Engineer: The binder covers a stretch of beta sheet on a Clostridium acetyltransferase, along with nearby loops and one face of a helix.

The target is: MKIIEFNEEENSKNLNRILLGHLAERTHLKTRNESSISLAAFEEDNYIGGITAQKVFETCFVDLLAVEKKYQELGVGRKLILELENEVKRHGCKKIFLTTQDYQARRFYEKMGYSVVFELNDIPFKGTTRIFLIKGV

The starting minibinder, 93 residues long, is: SSSLRLLQLIIALFKEMTPDNADEVIDIAENLMLNNAKKLYKETGDFIKVMKNPDRYVFIMSDYLIEKGLSKEEIVDIFSKLYEKILEEILKN

This is the structural model for those sequences.
Amino acid sequence: MKIIEFNEEENSKNLNRILLGHLAERTHLKTRNESSISLAAFEEDNYIGGITAQKVFETCFVDLLAVEKKYQELGVGRKLILELENEVKRHGCKKIFLTTQDYQARRFYEKMGYSVVFELNDIPFKGTTRIFLIKGV
Amino acid sequence: SSSLRLLQLIIALFKEMTPDNADEVIDIAENLMLNNAKKLYKETGDFIKVMKNPDRYVFIMSDYLIEKGLSKEEIVDIFSKLYEKILEEILKN
């Protein structure tokens, strides 16, 4: 065993790695618990909408949801969300989480059974609101 | 894998949170997320992706903060400041 002077930044990096490793062991968080989910809706051979999400542990985070304008108001978005919910429920998800900056999308999600957890005003820019919504599944 | 490691660290950190260490726990988590945002912006140049990336960590942190008794107002303040710091940092370049 040798004890020497060592660069402070590099030493702190090694110490942080060790301490965070000990913390992870105490909390039993050692496994990879992330997967991607990607669903698309087609009308015949035409892509009309889709949803992507990331499952992390027991929580699913919706990343993107969009429907072509021509096919909006036809329940495509609702069907995409419902299929995602069924998919993640089958794989042990207990919660679905998402964000939106569009008040019309907020109402859509609320009708689907999502509840607002909180809102961050002027995020990312002044005059915008980032809305965080959750649903138990 | 590095995204999963950051989430694991934040979860582990918040599970050890007490009233006595809460400010330190939040500060450490915020710094980890700020450094991650800087790295992601350097790698991608994608402003929208960088500003959306913290959403998953914020959600996980909020779940633990609510469980530990923080008010919605306190939680909103913490996270609003985090997003502002991230925006400020990536706009410096």

How do they meet?

Analyst: The structures and outcomes here all come from computation, with no binding measured. The binder's first helix lies against target L20, L23, V56 and F57. Its third crosses target F61, F97 and F132, with salt bridges from binder D55 to target R130 and from binder D63 to target K95. Its fourth covers target F118 and L120.

Engineer: What happens when the binder takes D55E/F59Y/K72I/S80L?

Analyst: Predicted affinity falls sharply, and the binder cannot be placed reliably. Originally, binder D55 hydrogen-bonds to target T99, F59 rests on target F97, and K72 bonds to the backbone of target V117. A longer acid, an added hydroxyl or the missing amine could each upset that fit, so we keep the starting design.

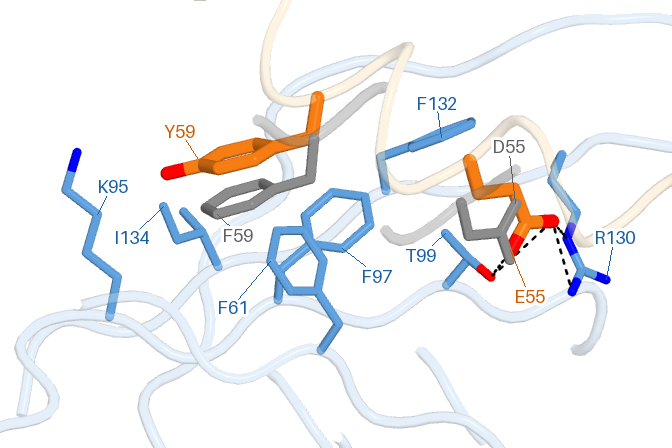
Binder F59Y and D55E near target F97, T99 and R130, with old side chains gray, new ones orange and target residues blue. Each close-up shows one of several predicted models, with close polar atoms joined by dashes; some don't hold up in repeat predictions, and the text doesn't count them.

Engineer: And L9W/E16W/M51W/K52W?

Analyst: It ranks far lower, with no dependable pose. Binder L9 and E16 normally meet target L20 and L23, while M51 and K52 meet target P124 and D63. Four bulky indole rings may simply not fit there.

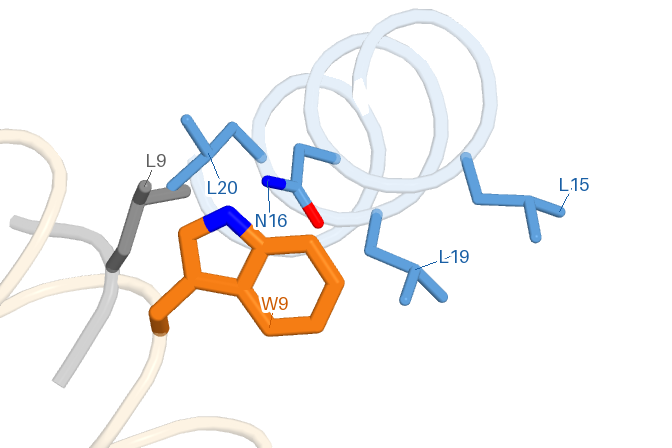
Binder L9W beside target N16, L19 and L20.

Engineer: How does L9Q/K52E/D63P/F79D fare?

Analyst: Predicted affinity drops steeply, and the pose is uncertain. F79D puts a charge where a ring covered hydrophobic target F118 and L120. K52E brings an acid toward target D63, while proline at binder position 63 removes a salt bridge and may distort helix 3. Any of these could contribute.

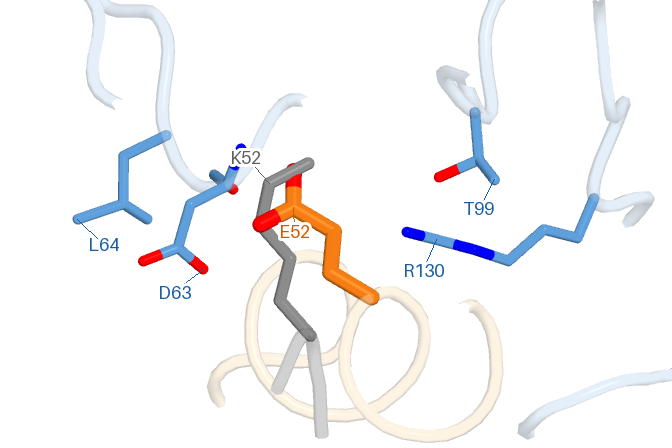
Binder K52E near target D63, T99 and R130.

Engineer: What about I11L/R56L?

Analyst: The rank is about level, so neither edit is kept. Binder L11 only grazes target L29 and F57, where isoleucine sat firmly. L56 leans on target F61 as arginine did, suggesting that a hydrocarbon chain suffices for that contact.

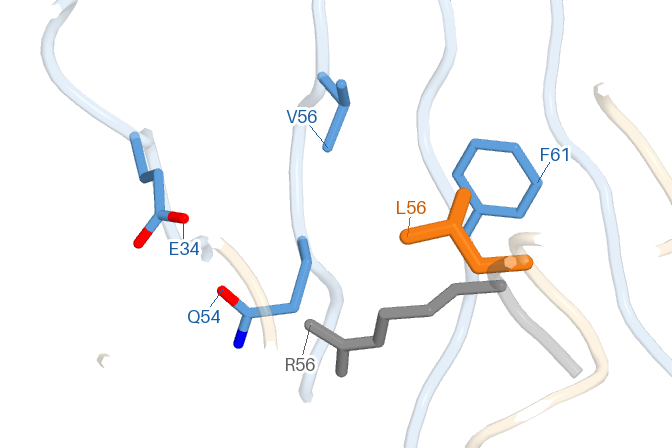
Binder R56L near target Q54, V56 and F61.

Engineer: What does K15H/I75L/S80T do?

Analyst: Predicted affinity rises, and this becomes the working design. The edited residues explain little: H15 and L75 have no consistent target contact, and T80 only skims target L120, N121 and I123. The benefit may be indirect, since binder F59 now reaches target L98 and T99, the M51 backbone hydrogen-bonds to target R130, and binder K52 no longer sits close to that arginine's like charge.

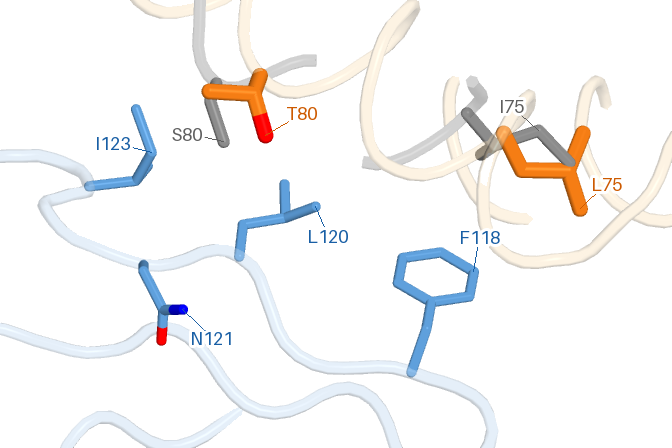
Binder S80T and I75L with target F118, L120 and I123.

Engineer: From there, E16Q/F59H/D63S?

Analyst: Predicted affinity is essentially unchanged, and the working design stays. Binder H59 keeps much of the phenylalanine's packing and adds a hydrogen bond to the backbone of target L98. S63 gives up the salt bridge to target K95, and position 16 stays peripheral. Gain and loss may cancel.

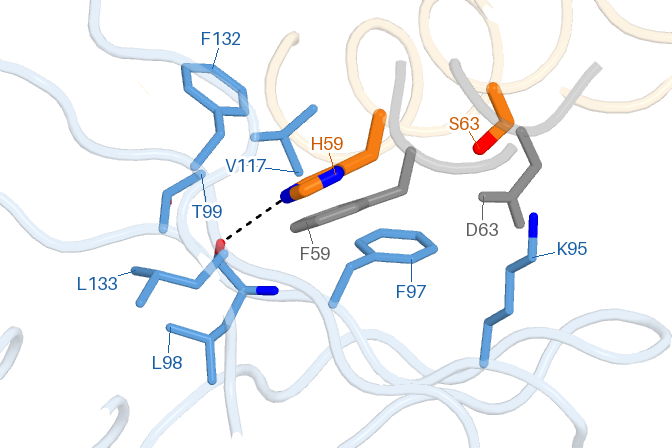
Binder F59H and D63S near target K95, F97 and L98.

Engineer: And V58T/L87I?

Analyst: This variant ranks higher, and both edits carry forward. Threonine, branched like valine, preserves the packing against target F118 and F132. In helix 4, I87 settles against target P124, which leucine only brushed. Binder F47 also reaches that proline as M51 leaves it. A better fit around this loop may help, though neither edit is tested alone.

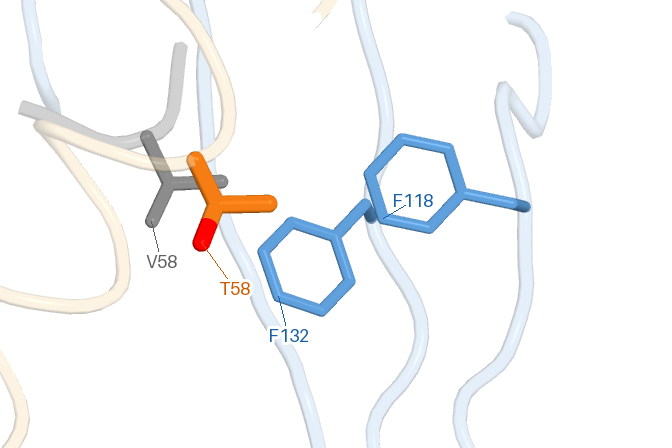
Binder V58T beside target F118 and F132.

Engineer: How about L4Y/F59H?

Analyst: Predicted affinity falls. Binder Y4 spreads from target Q54 onto E34 and V56, and H59 hydrogen-bonds to target T99 and the L98 backbone. However, binder D55 loses its bond to T99, and R56 its salt bridge to target D63. The new contacts apparently do not repay the disturbance.

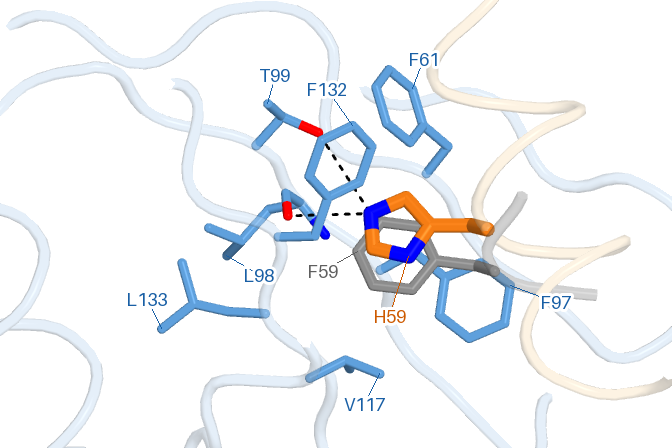
Binder F59H among target F97, L98, T99 and F132.

Engineer: And L4Y/I11T/F59H?

Analyst: That ranks far below the working design. Binder Y4 moves to target R32, N33 and E34, while H59 contacts only target T59 and F97, with no hydrogen bonds. T11 still touches target F57. As the sole difference from the previous variant, this smaller, more polar residue may hold helix 1 less securely.

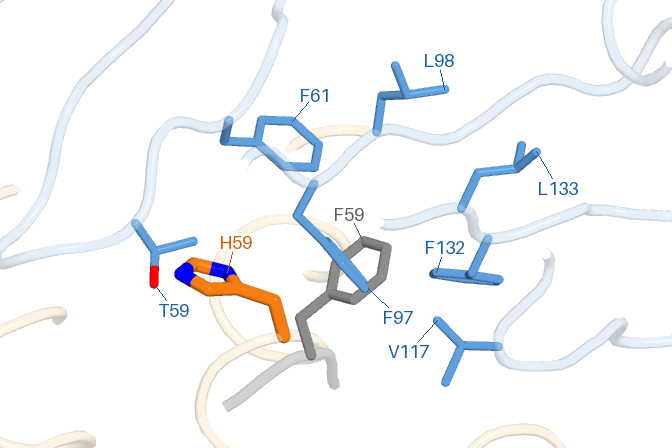
Binder F59H with target T59, F61 and F97.

Engineer: What comes of Q8L/M17L/R56K/L82A?

Analyst: A large fall in predicted affinity, with no trustworthy placement. Binder R56 had rested on target F61 and paired with target D63, a geometry lysine may not reproduce. M17 and L82 had no regular target partners, so any harm from replacing them would probably act through the binder's fold.

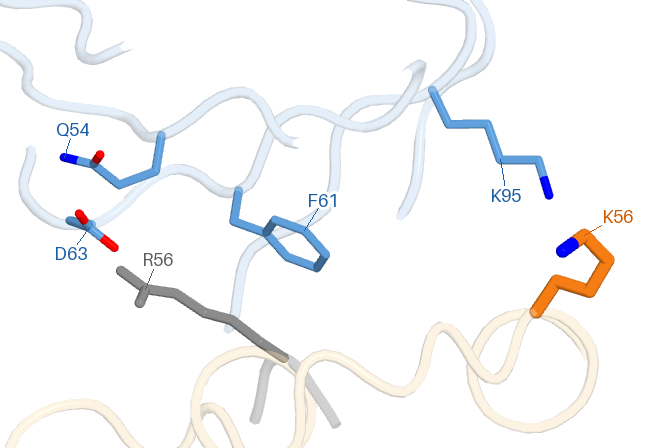
Binder R56K, laid onto the earlier design's pose, near target Q54, F61 and D63.

Engineer: What about F47S/D55N?

Analyst: It ranks lower. Serine abandons the ring's contacts with target P124 and F125. Binder N55 hydrogen-bonds to target T99 and R130 but, being neutral, cannot keep the salt bridge. Either the lost hydrophobic cover or the lost charge could matter.

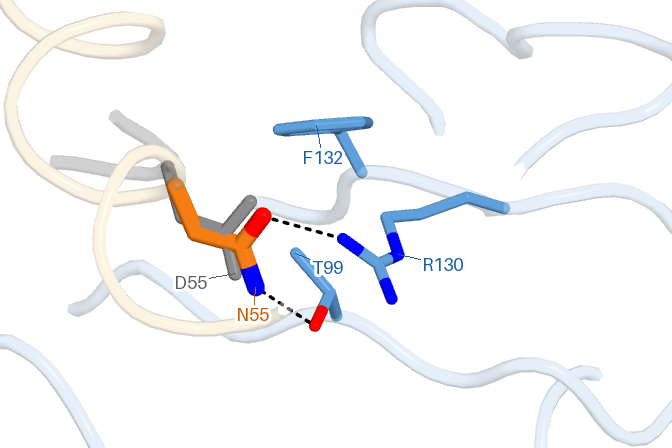
Binder D55N near target T99, R130 and F132.

Engineer: And V76F/I87W?

Analyst: Predicted affinity falls a long way, and no reliable complex emerges. Binder V76 and I87 fit against target L120 and P124, respectively. Large rings in place of these compact side chains may push helix 4 off the surface.

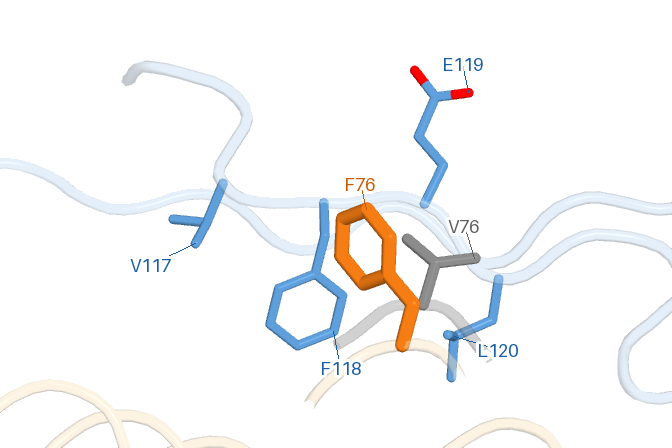
Binder V76F beside target F118 and L120.

Engineer: How does L6S/Q8I compare?

Analyst: It ranks about the same and is not kept. Position 6 stays out of the interface, while I8 firms up a glancing contact with target F57. Elsewhere, binder K52 gains hydrogen bonds to target T99 and Y83 leaves target F132, possibly an even trade.

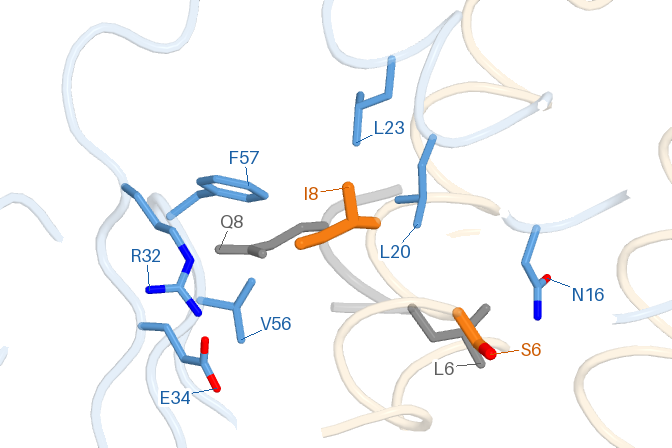
Binder Q8I and L6S with target L23, E34 and F57.

Engineer: What about Q8V/N53Q/F59H/E84D?

Analyst: Predicted affinity rises, and all four edits join the working design. Binder V8 nestles against target N33, E34, V56 and F57, and nearby R5 gains a salt bridge to target E34. H59 sits against target F97 and F132 and hydrogen-bonds to target T99 and the L98 backbone, although binder D55 loses its T99 bond. Q53 and D84 make little or no contact. Histidine also appears in level and lower-ranked variants, so its value seems to depend on its company.

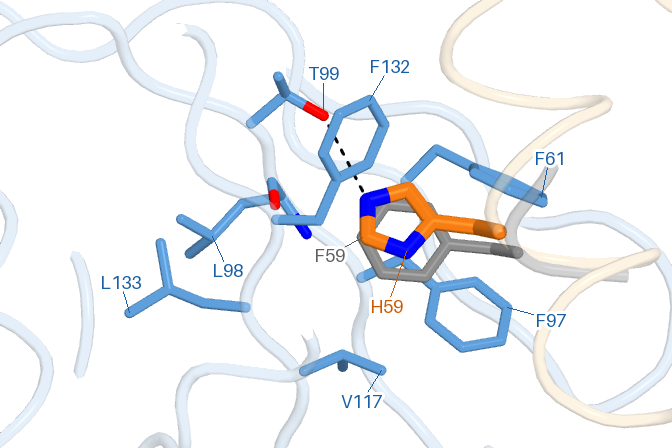
Binder F59H beside target F97, L98, T99 and F132.

Engineer: And R56K/K68L on that design?

Analyst: It ranks lower. Binder K56 stays on target F61 but exchanges the salt bridge with target D63 for a hydrogen bond to target Q54. Binder R5 and V8 also let go of target E34, while position 68 remains off the interface. The lost charge pairs are a plausible cause.

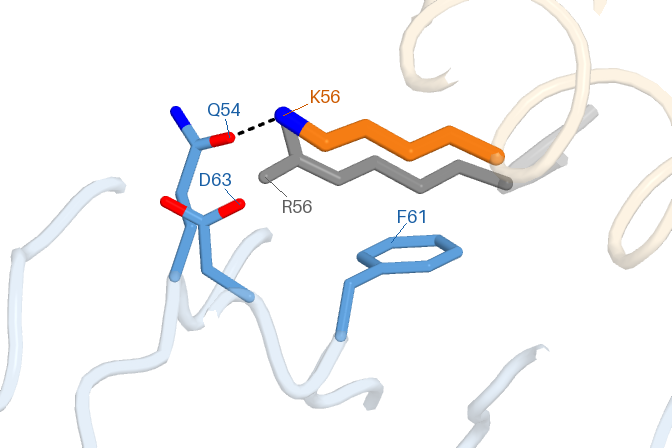
Binder R56K near target Q54, F61 and D63.

Engineer: What does L4Y/S62A/I66V do?

Analyst: Predicted affinity goes down. Binder Y4 hydrogen-bonds to the backbones of target T31 and N33, but its neighbour R5 loses target E34, and L7 leaves target F61. A62 retains target F118, and V66 gives up only a faint contact. Tyrosine may be making its bonds at the expense of the rest of helix 1.

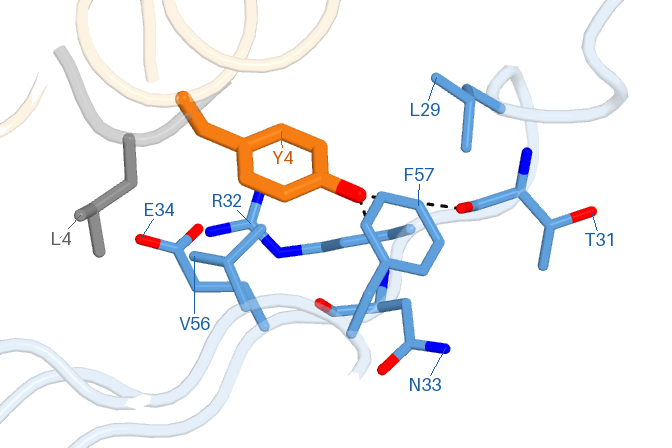
Binder L4Y near target T31, R32, N33 and E34.

Engineer: How about R56K/Y64G?

Analyst: This one ranks much lower. Binder K56 again swaps target D63 for Q54, while L4 loses target Q54 and R5 loses target E34. Position 64 has no lasting target contact either way, but flexible glycine could destabilize helix 3 and deepen the fall.

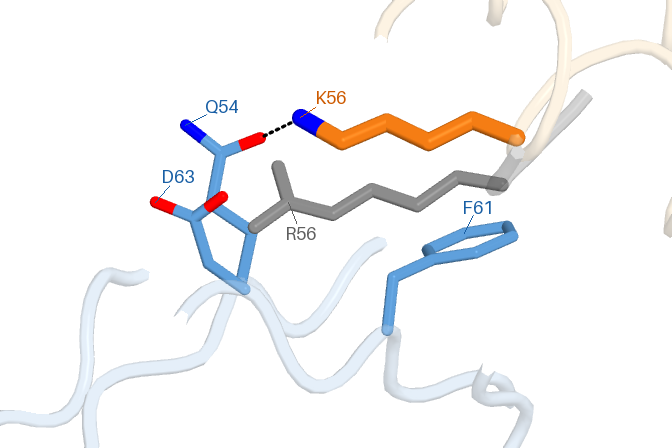
Binder R56K beside target Q54, F61 and D63.

Engineer: And L4F/F47L/I60M/I66A?

Analyst: Predicted affinity falls heavily. Binder F4 merely brushes target E34, where leucine fitted against both E34 and Q54, and the R5 salt bridge disappears again. L47 keeps target F125 but loses P124, M60 stays on target F61, and A66 sits clear. Looser packing at two separate patches may add up.

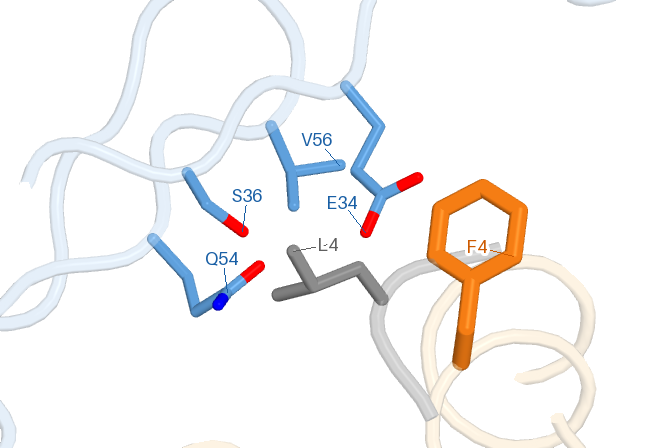
Binder L4F near target E34, Q54 and V56.

Engineer: Which design is best overall?

Analyst: The one carrying Q8V/K15H/N53Q/V58T/F59H/I75L/S80T/E84D/L87I. It ranks far above the start, and its interface is predicted with confidence.

Its sequence is: SSSLRLLVLIIALFHEMTPDNADEVIDIAENLMLNNAKKLYKETGDFIKVMKQPDRYTHIMSDYLIEKGLSKEELVDIFTKLYDKIIEEILKN

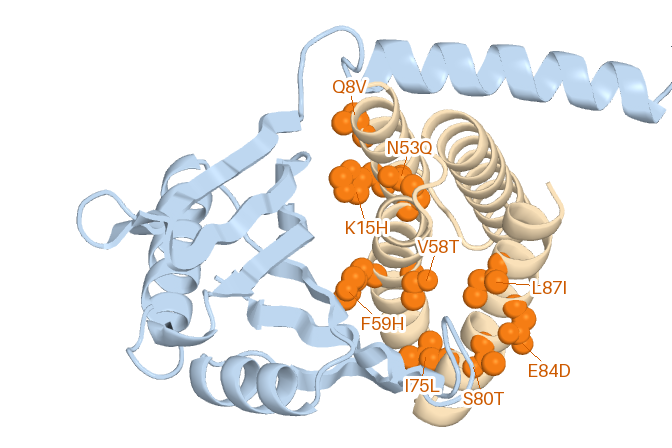
The whole final complex, with the target pale blue, the binder pale orange and side chains that differ from the start as orange spheres.

Engineer: So what does this target want from a binder?

Analyst: The predictions favor closely fitted hydrophobic contacts interspersed with charge pairs, though grouped edits leave individual contributions uncertain. On binder helix 1, that means aliphatic L4, L7, V8 and I11 around target Q54, V56 and F57, with L9 and L13 on the target helix and R5 paired with target E34.

On helix 3, they favor aromatic F47 against target P124 and F125, a small branched residue at 58, and a ring at 59, where histidine can both pack and hydrogen-bond. Binder D55, R56 and D63 complement target R130, D63 and K95, respectively. On helix 4, L75, V76, F79 and Y83 cover the patch around target F118 and L120, while I87 meets target P124.

The predictions disfavor variants with aromatics at binder position 4, lysine at 56, a smaller residue at 47, large rings at 76 and 87, or an acid at 79. They also argue against proline or glycine within helix 3, even at a position that does not touch the target.